# An antibody Fv against an eL8-family protein, change by change

Let us begin with the surface our binder covers: a mostly helical patch where leucine, isoleucine and phenylalanine side chains lie among arginines and glutamines. It belongs to a ribosomal protein eL8/eL30/eS12/Gadd45 domain-containing protein from Lactobacillaceae.

The target, possibly one domain of that protein: MGQSNSEQQRVLQLLGLIRRAGQLVTGSELVLRGIQKEQVNYVFVASDSSATTRKQFTDKCNSHKIELSFDFNRTQLSVAIGIQRSVVAVTGKGFSKKIAQLLK

Our starting Fv: VH: EVQLQQSGAELVKPGASVKLSCKASGYTFTSNAIHWVKQRPGQGLEWIGLILPLIEDAYYNEKFKTRATLTVDKSSSTAYMQLSSLTSEDSAVYYCAREKAFGHHFAFDVWGTGTTVTVSS VL: QIVLTQSPALMAASPGEKVTITCSVSSSSEFLSIHWYQQKSETSPKPWIYGTSNLASGVPIRFSGSGSGTSYSLTISSLEAEDAATYYCQQSSKAPATFGGGTKLEIK

Every structure and outcome here is computed, and none is measured. Numbering runs sequentially along each chain. Binder residues carry VH or VL, and the others are the target's. We compare each mutant with the baseline, the best design so far.

## VH Y59K + VL F31L

VH Y59K + VL F31L is predicted to be strongly deleterious. In the baseline, VH Y59 in CDR-H2 rests against L17, A21 and F95, while VL F31 in CDR-L1 covers I83. The mutant has no reliable pose, so we can only infer that a charge suits that nonpolar patch poorly, or that either ring is missed.

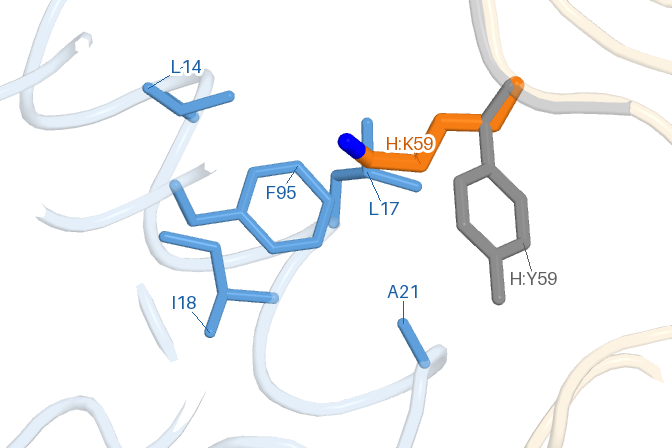
VH Y59K laid onto the baseline pose near L14, L17, I18, A21 and F95, with the old side chain gray, the new one orange and target residues blue. Throughout, dashed lines are the polar contacts of just the one model drawn; the description keeps to bonds found in a majority of the models.

## VH Y59R + VL K94I

VH Y59R + VL K94I ranks far worse. VL K94, in CDR-L3, only grazes R20, so suspicion falls on the arginine that replaces the ring over L17, A21 and F95. The mutant's placement is too uncertain to tell us more.

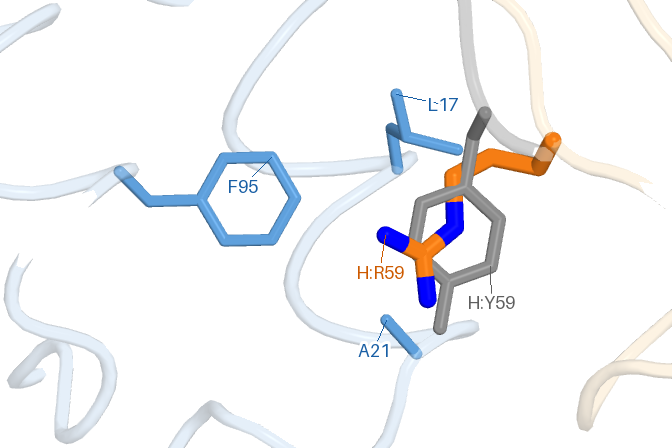
VH Y59R with L17, A21 and F95.

## VH Y59F + VH E99D

VH Y59F + VH E99D is predicted to destabilize the complex greatly, and no dependable pose emerges. VH E99, in CDR-H3, forms a salt bridge with R20, and aspartate, one carbon shorter, may not reach. VH F59 keeps the ring but lacks the hydroxyl, and we cannot separate the two effects.

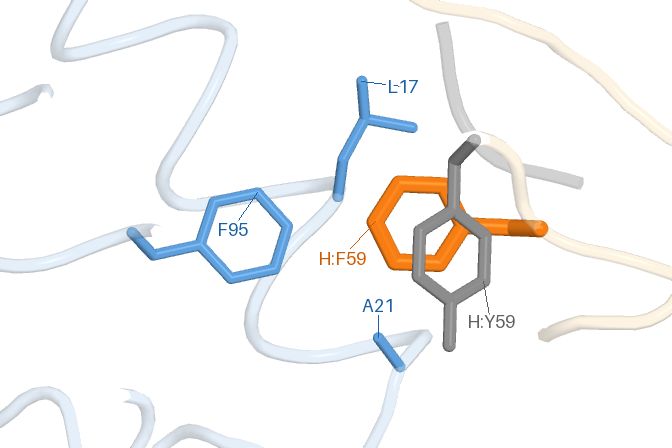
VH Y59F beside L17, A21 and F95.

## VH L54M + VH Y59W

With VH L54M + VH Y59W, the design ranks much worse and cannot be placed with confidence. VH L54, in CDR-H2, ordinarily lies along Q9, R10 and Q13. Flexible methionine may fit there less well, or tryptophan may be too bulky for the tyrosine's site.

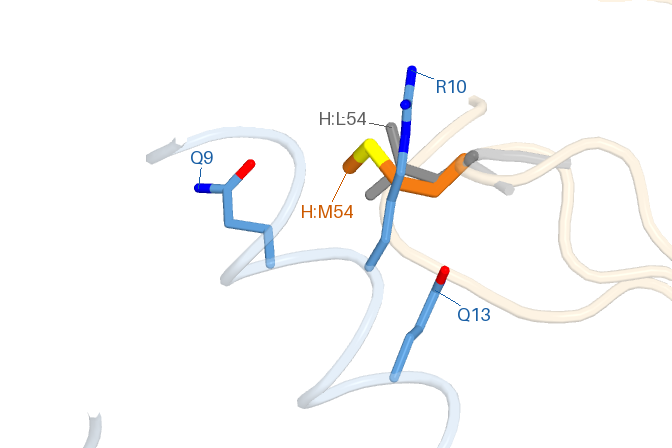
VH L54M with Q9, R10 and Q13.

## VH L52H + VL F31M

The prediction for VH L52H + VL F31M is strongly deleterious. Polar histidine replaces a CDR-H2 leucine that sits against Q13 and L17, and methionine replaces the ring on I83. Lost hydrophobic packing is plausible, though we have no trustworthy pose to inspect.

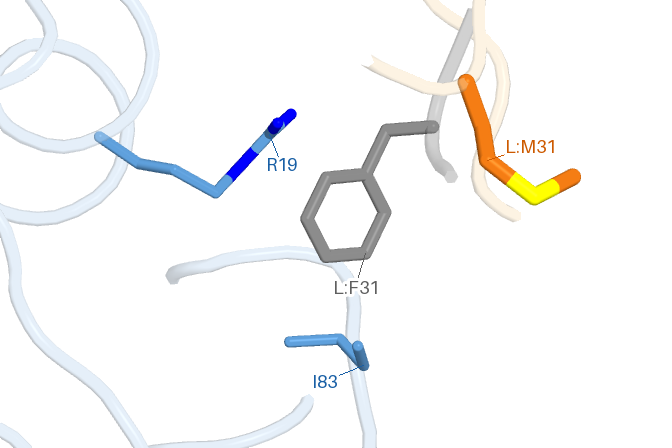
VL F31M laid onto the baseline pose near R19 and I83.

## VH S31A + VH L54Q

VH S31A + VH L54Q ranks far worse, with its pose unresolved. VH S31, in CDR-H1, hardly reaches Q13, so the likelier cost is trading leucine for a polar amide against Q9, R10 and Q13.

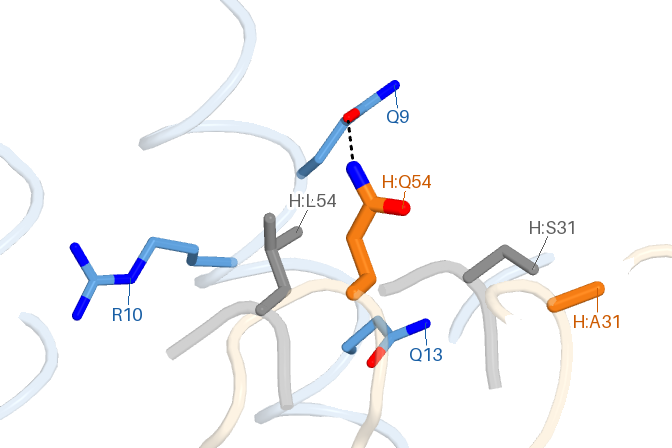
VH S31A + VH L54Q with Q9, R10 and Q13.

## VH F106Y + VL K94R

VH F106Y + VL K94R is predicted to be beneficial. In CDR-H3, VH Y106 keeps a ring against R20 and adds a hydroxyl, while VL R94 settles against G22. Elsewhere, VH H104 gains a backbone hydrogen bond to R19, and VH D57 loses its packing against K98. Either change could be responsible, and both enter the baseline.

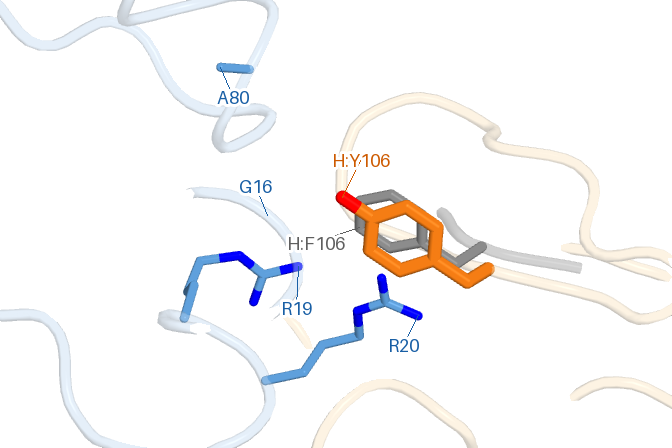
VH F106Y with G16, R19, R20 and A80.

## VH L52T + VH Y106V

For VH L52T + VH Y106V, a large destabilization is predicted. Short, branched side chains replace the leucine on Q13 and L17 and the ring on R20. They probably leave gaps, although no convincing pose is available to show it.

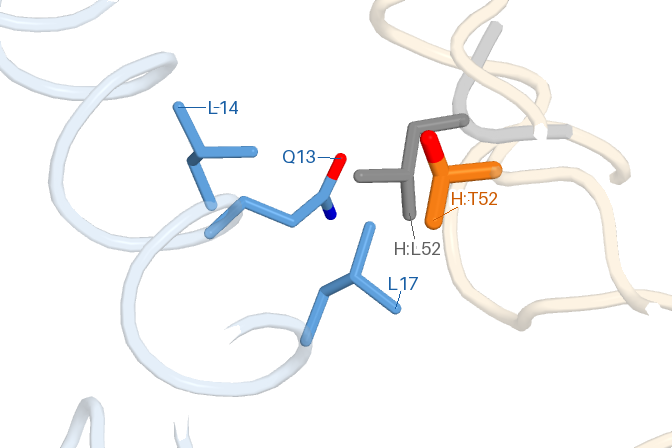
VH L52T with Q13, L14 and L17.

## VL A95D

VL A95D ranks much worse. This CDR-L3 residue keeps its backbone-to-backbone hydrogen bond with R20, and aspartate adds packing there, but VH H104 loses its bond to R19. You might expect an acid to suit an arginine, yet no salt bridge appears. Perhaps the carboxylate gives up water without gaining a partner.

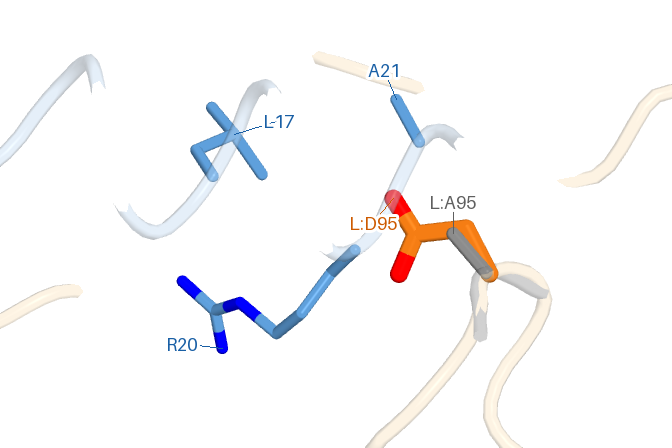
VL A95D with L17, R20 and A21.

## VH K100D + VH F102V

VH K100D + VH F102V is predicted to stabilize the complex. Neither CDR-H3 position holds a steady contact with the target, before or after. Their neighbor VH H104, however, gives up hydrogen bonds to R19 and G82, and now leans on V79 and bonds to its backbone. The loop may be rearranging, but the contacts do not establish the cause. We carry both changes forward.

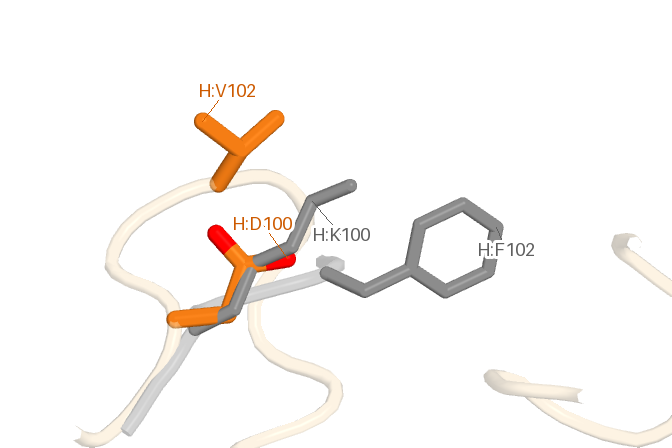
VH K100D + VH F102V, with no target residue near enough to draw.

## VH D57E + VL A95P

VH D57E + VL A95P is predicted to be highly deleterious. In this baseline, VH D57 in CDR-H2 lies against K98, whereas glutamate merely brushes L14, F95 and K98. Proline still touches R20, but the backbone bond is gone, consistent with its lack of an amide hydrogen. VH T30 and VH L54 also let go of Q13.

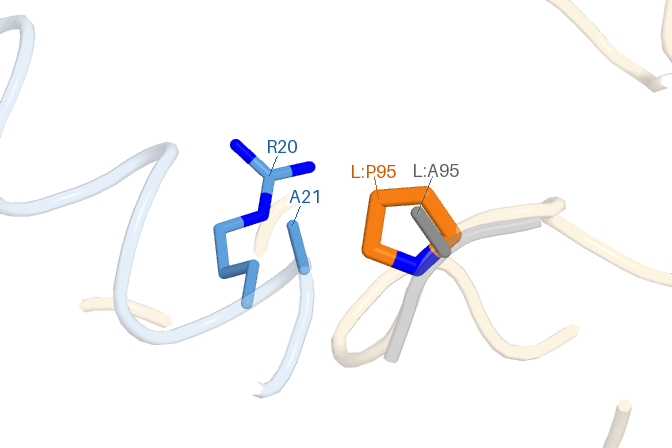
VL A95P with R20 and A21.

## VH E99Q + VL R94Y

The mutant VH E99Q + VL R94Y ranks worse, and it adopts a different pose. Neutral glutamine cannot keep the R20 salt bridge, and instead touches A21 and bonds to its backbone. Where VL R94 skims R19 through G22, tyrosine meets Q39 and T91, bonding to the Q39 backbone. The salt bridge may help hold the original orientation.

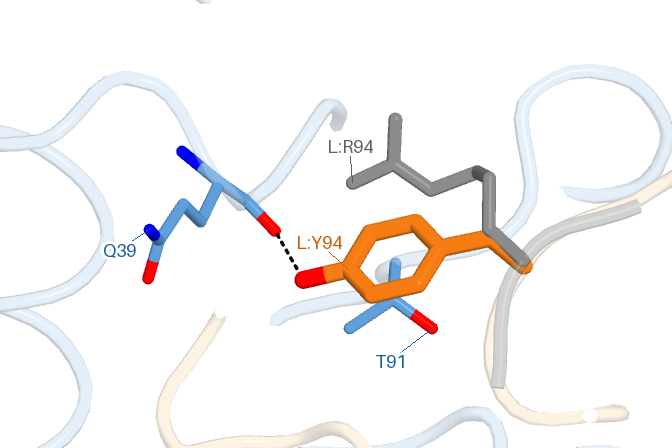
VL R94Y with Q39 and T91, the old binder laid onto the new pose.

## VH D57Y

VH D57Y ranks better. Aspartate contacts only K98, while tyrosine spreads across L14, L17, F95 and K98. VH L52 also gains packing with Q13, and VH I55 with L102. Here we can credit a single change, probably because a ring covers this nonpolar surface better than a small acid does. It joins the baseline.

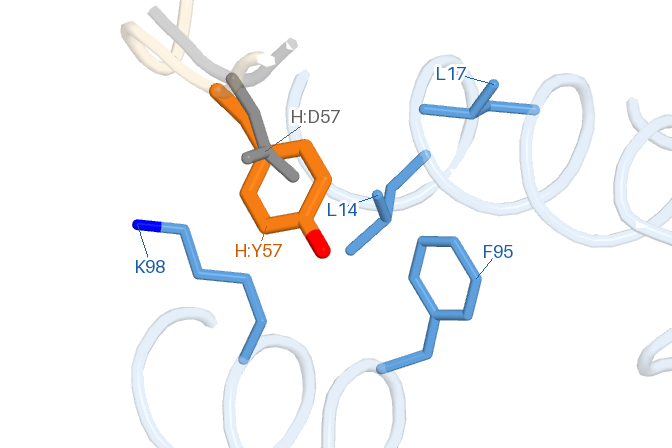
VH D57Y with L14, L17, F95 and K98.

## VH H104L + VL A95W

VH H104L + VL A95W is predicted to be deleterious. Leucine stays against G82 but loses both the packing and the hydrogen bond at V79. Tryptophan keeps the R20 backbone bond, adds a bond to the L17 backbone, and presses on L17, R20 and A21, while VH Y59 loses A21. The new contacts apparently do not repay the losses.

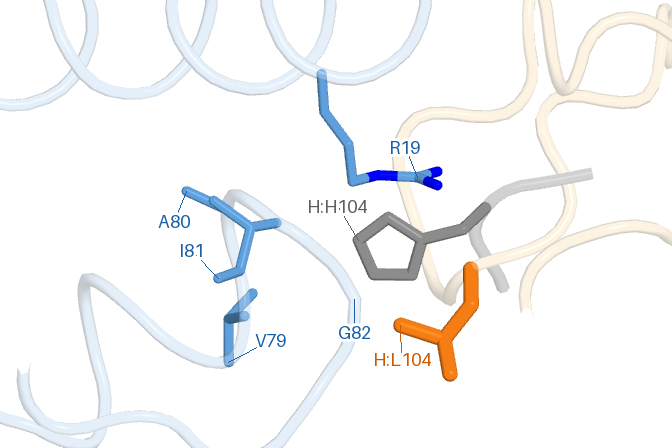
VH H104L with R19, V79, A80, I81 and G82.

## VH Y57D + VH Y106F

VH Y57D + VH Y106F, which restores two starting residues, is predicted to destabilize the complex. Aspartate exchanges the ring's broad packing for a K98 salt bridge, and VH I55 leaves L102. VH F106 still lies on R20, so the loss at VH 57 seems the likelier cause. VL E30 picks up I83 and a salt bridge to R85, and VL S93 a backbone bond to R19, evidently without compensating.

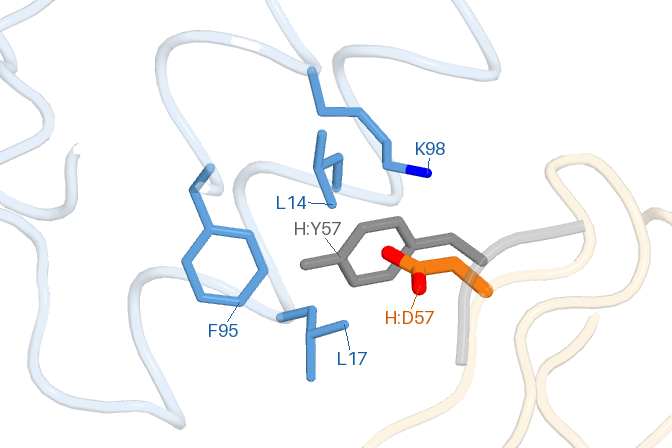
VH Y57D with L14, L17, F95 and K98.

## VH L50F

With VH L50F, the design ranks far worse. This CDR-H2 leucine touches L17, and phenylalanine reaches R20 as well. But VH T30 loses its bond to Q13, and VH Y57 loses L14, which suggests that the extra bulk pushes the binder out of position.

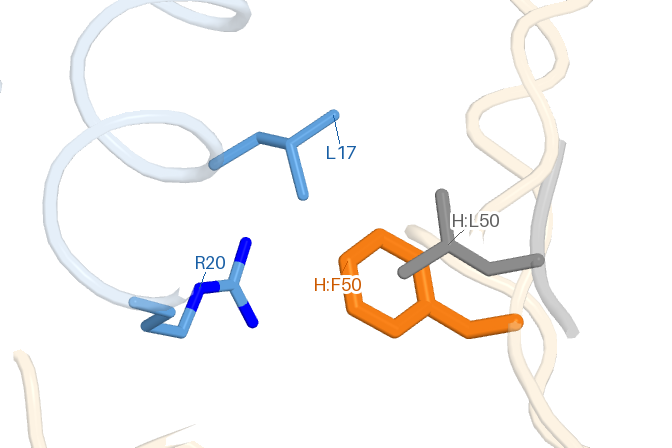
VH L50F with L17 and R20.

## VH T30V + VH Y59D

VH T30V + VH Y59D is predicted to destabilize the complex severely. In CDR-H1, valine preserves the backbone bond to Q13. Aspartate, though, keeps only L17 of the tyrosine's partners, while VH L52 loses Q13 and VH Y57 loses L14 and K98. We again suspect a charge on the nonpolar patch.

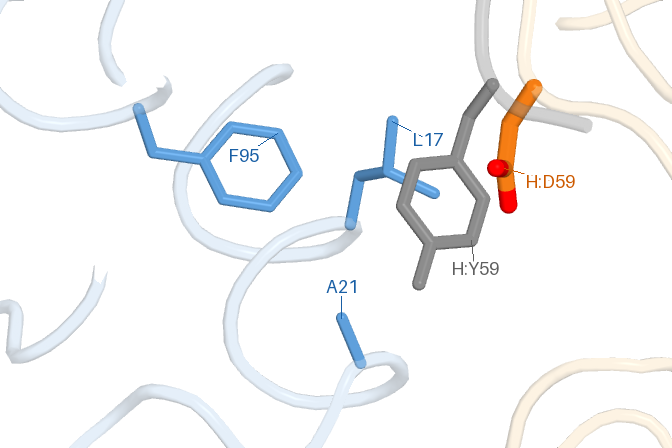
VH Y59D with L17, A21 and F95.

## VH D57Y + VH K100D + VH F102V + VH F106Y + VL K94R

These changes together give our best design, which ranks far better than the start and has a confidently predicted interface.

Its sequence: VH: EVQLQQSGAELVKPGASVKLSCKASGYTFTSNAIHWVKQRPGQGLEWIGLILPLIEYAYYNEKFKTRATLTVDKSSSTAYMQLSSLTSEDSAVYYCAREDAVGHHYAFDVWGTGTTVTVSS VL: QIVLTQSPALMAASPGEKVTITCSVSSSSEFLSIHWYQQKSETSPKPWIYGTSNLASGVPIRFSGSGSGTSYSLTISSLEAEDAATYYCQQSSRAPATFGGGTKLEIK

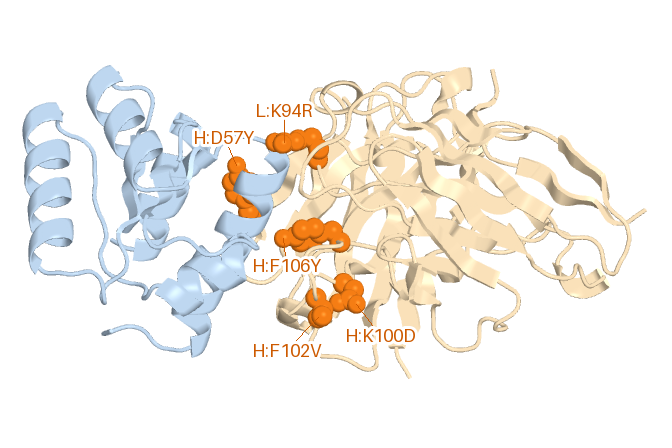
The whole final complex, with the target pale blue, the binder pale orange and side chains that differ from the start as orange spheres.

So what does this target want? The predictions favor a hydrophobic CDR-H2 over L14, L17, A21 and F95 and their neighbors: tyrosines at VH 57 and VH 59, supported by aliphatic VH L50, VH L52, VH L54 and VH I55. Every mutant replacing VH Y59 ranks far worse, though each carries a second change.

Around R20, they favor glutamate at VH 99, an aromatic ring at VH 106, and a small residue at VL 95 whose backbone is free to hydrogen bond. Nearby, they favor keeping VH H104 bonded to the V79 backbone and VL F31 against R19 and I83.

They argue against extra bulk at VH 50 and an acid at VL 95. Less directly, through paired changes, they also argue against charge at VH 59, polar replacements for the CDR-H2 leucines, and proline at VL 95.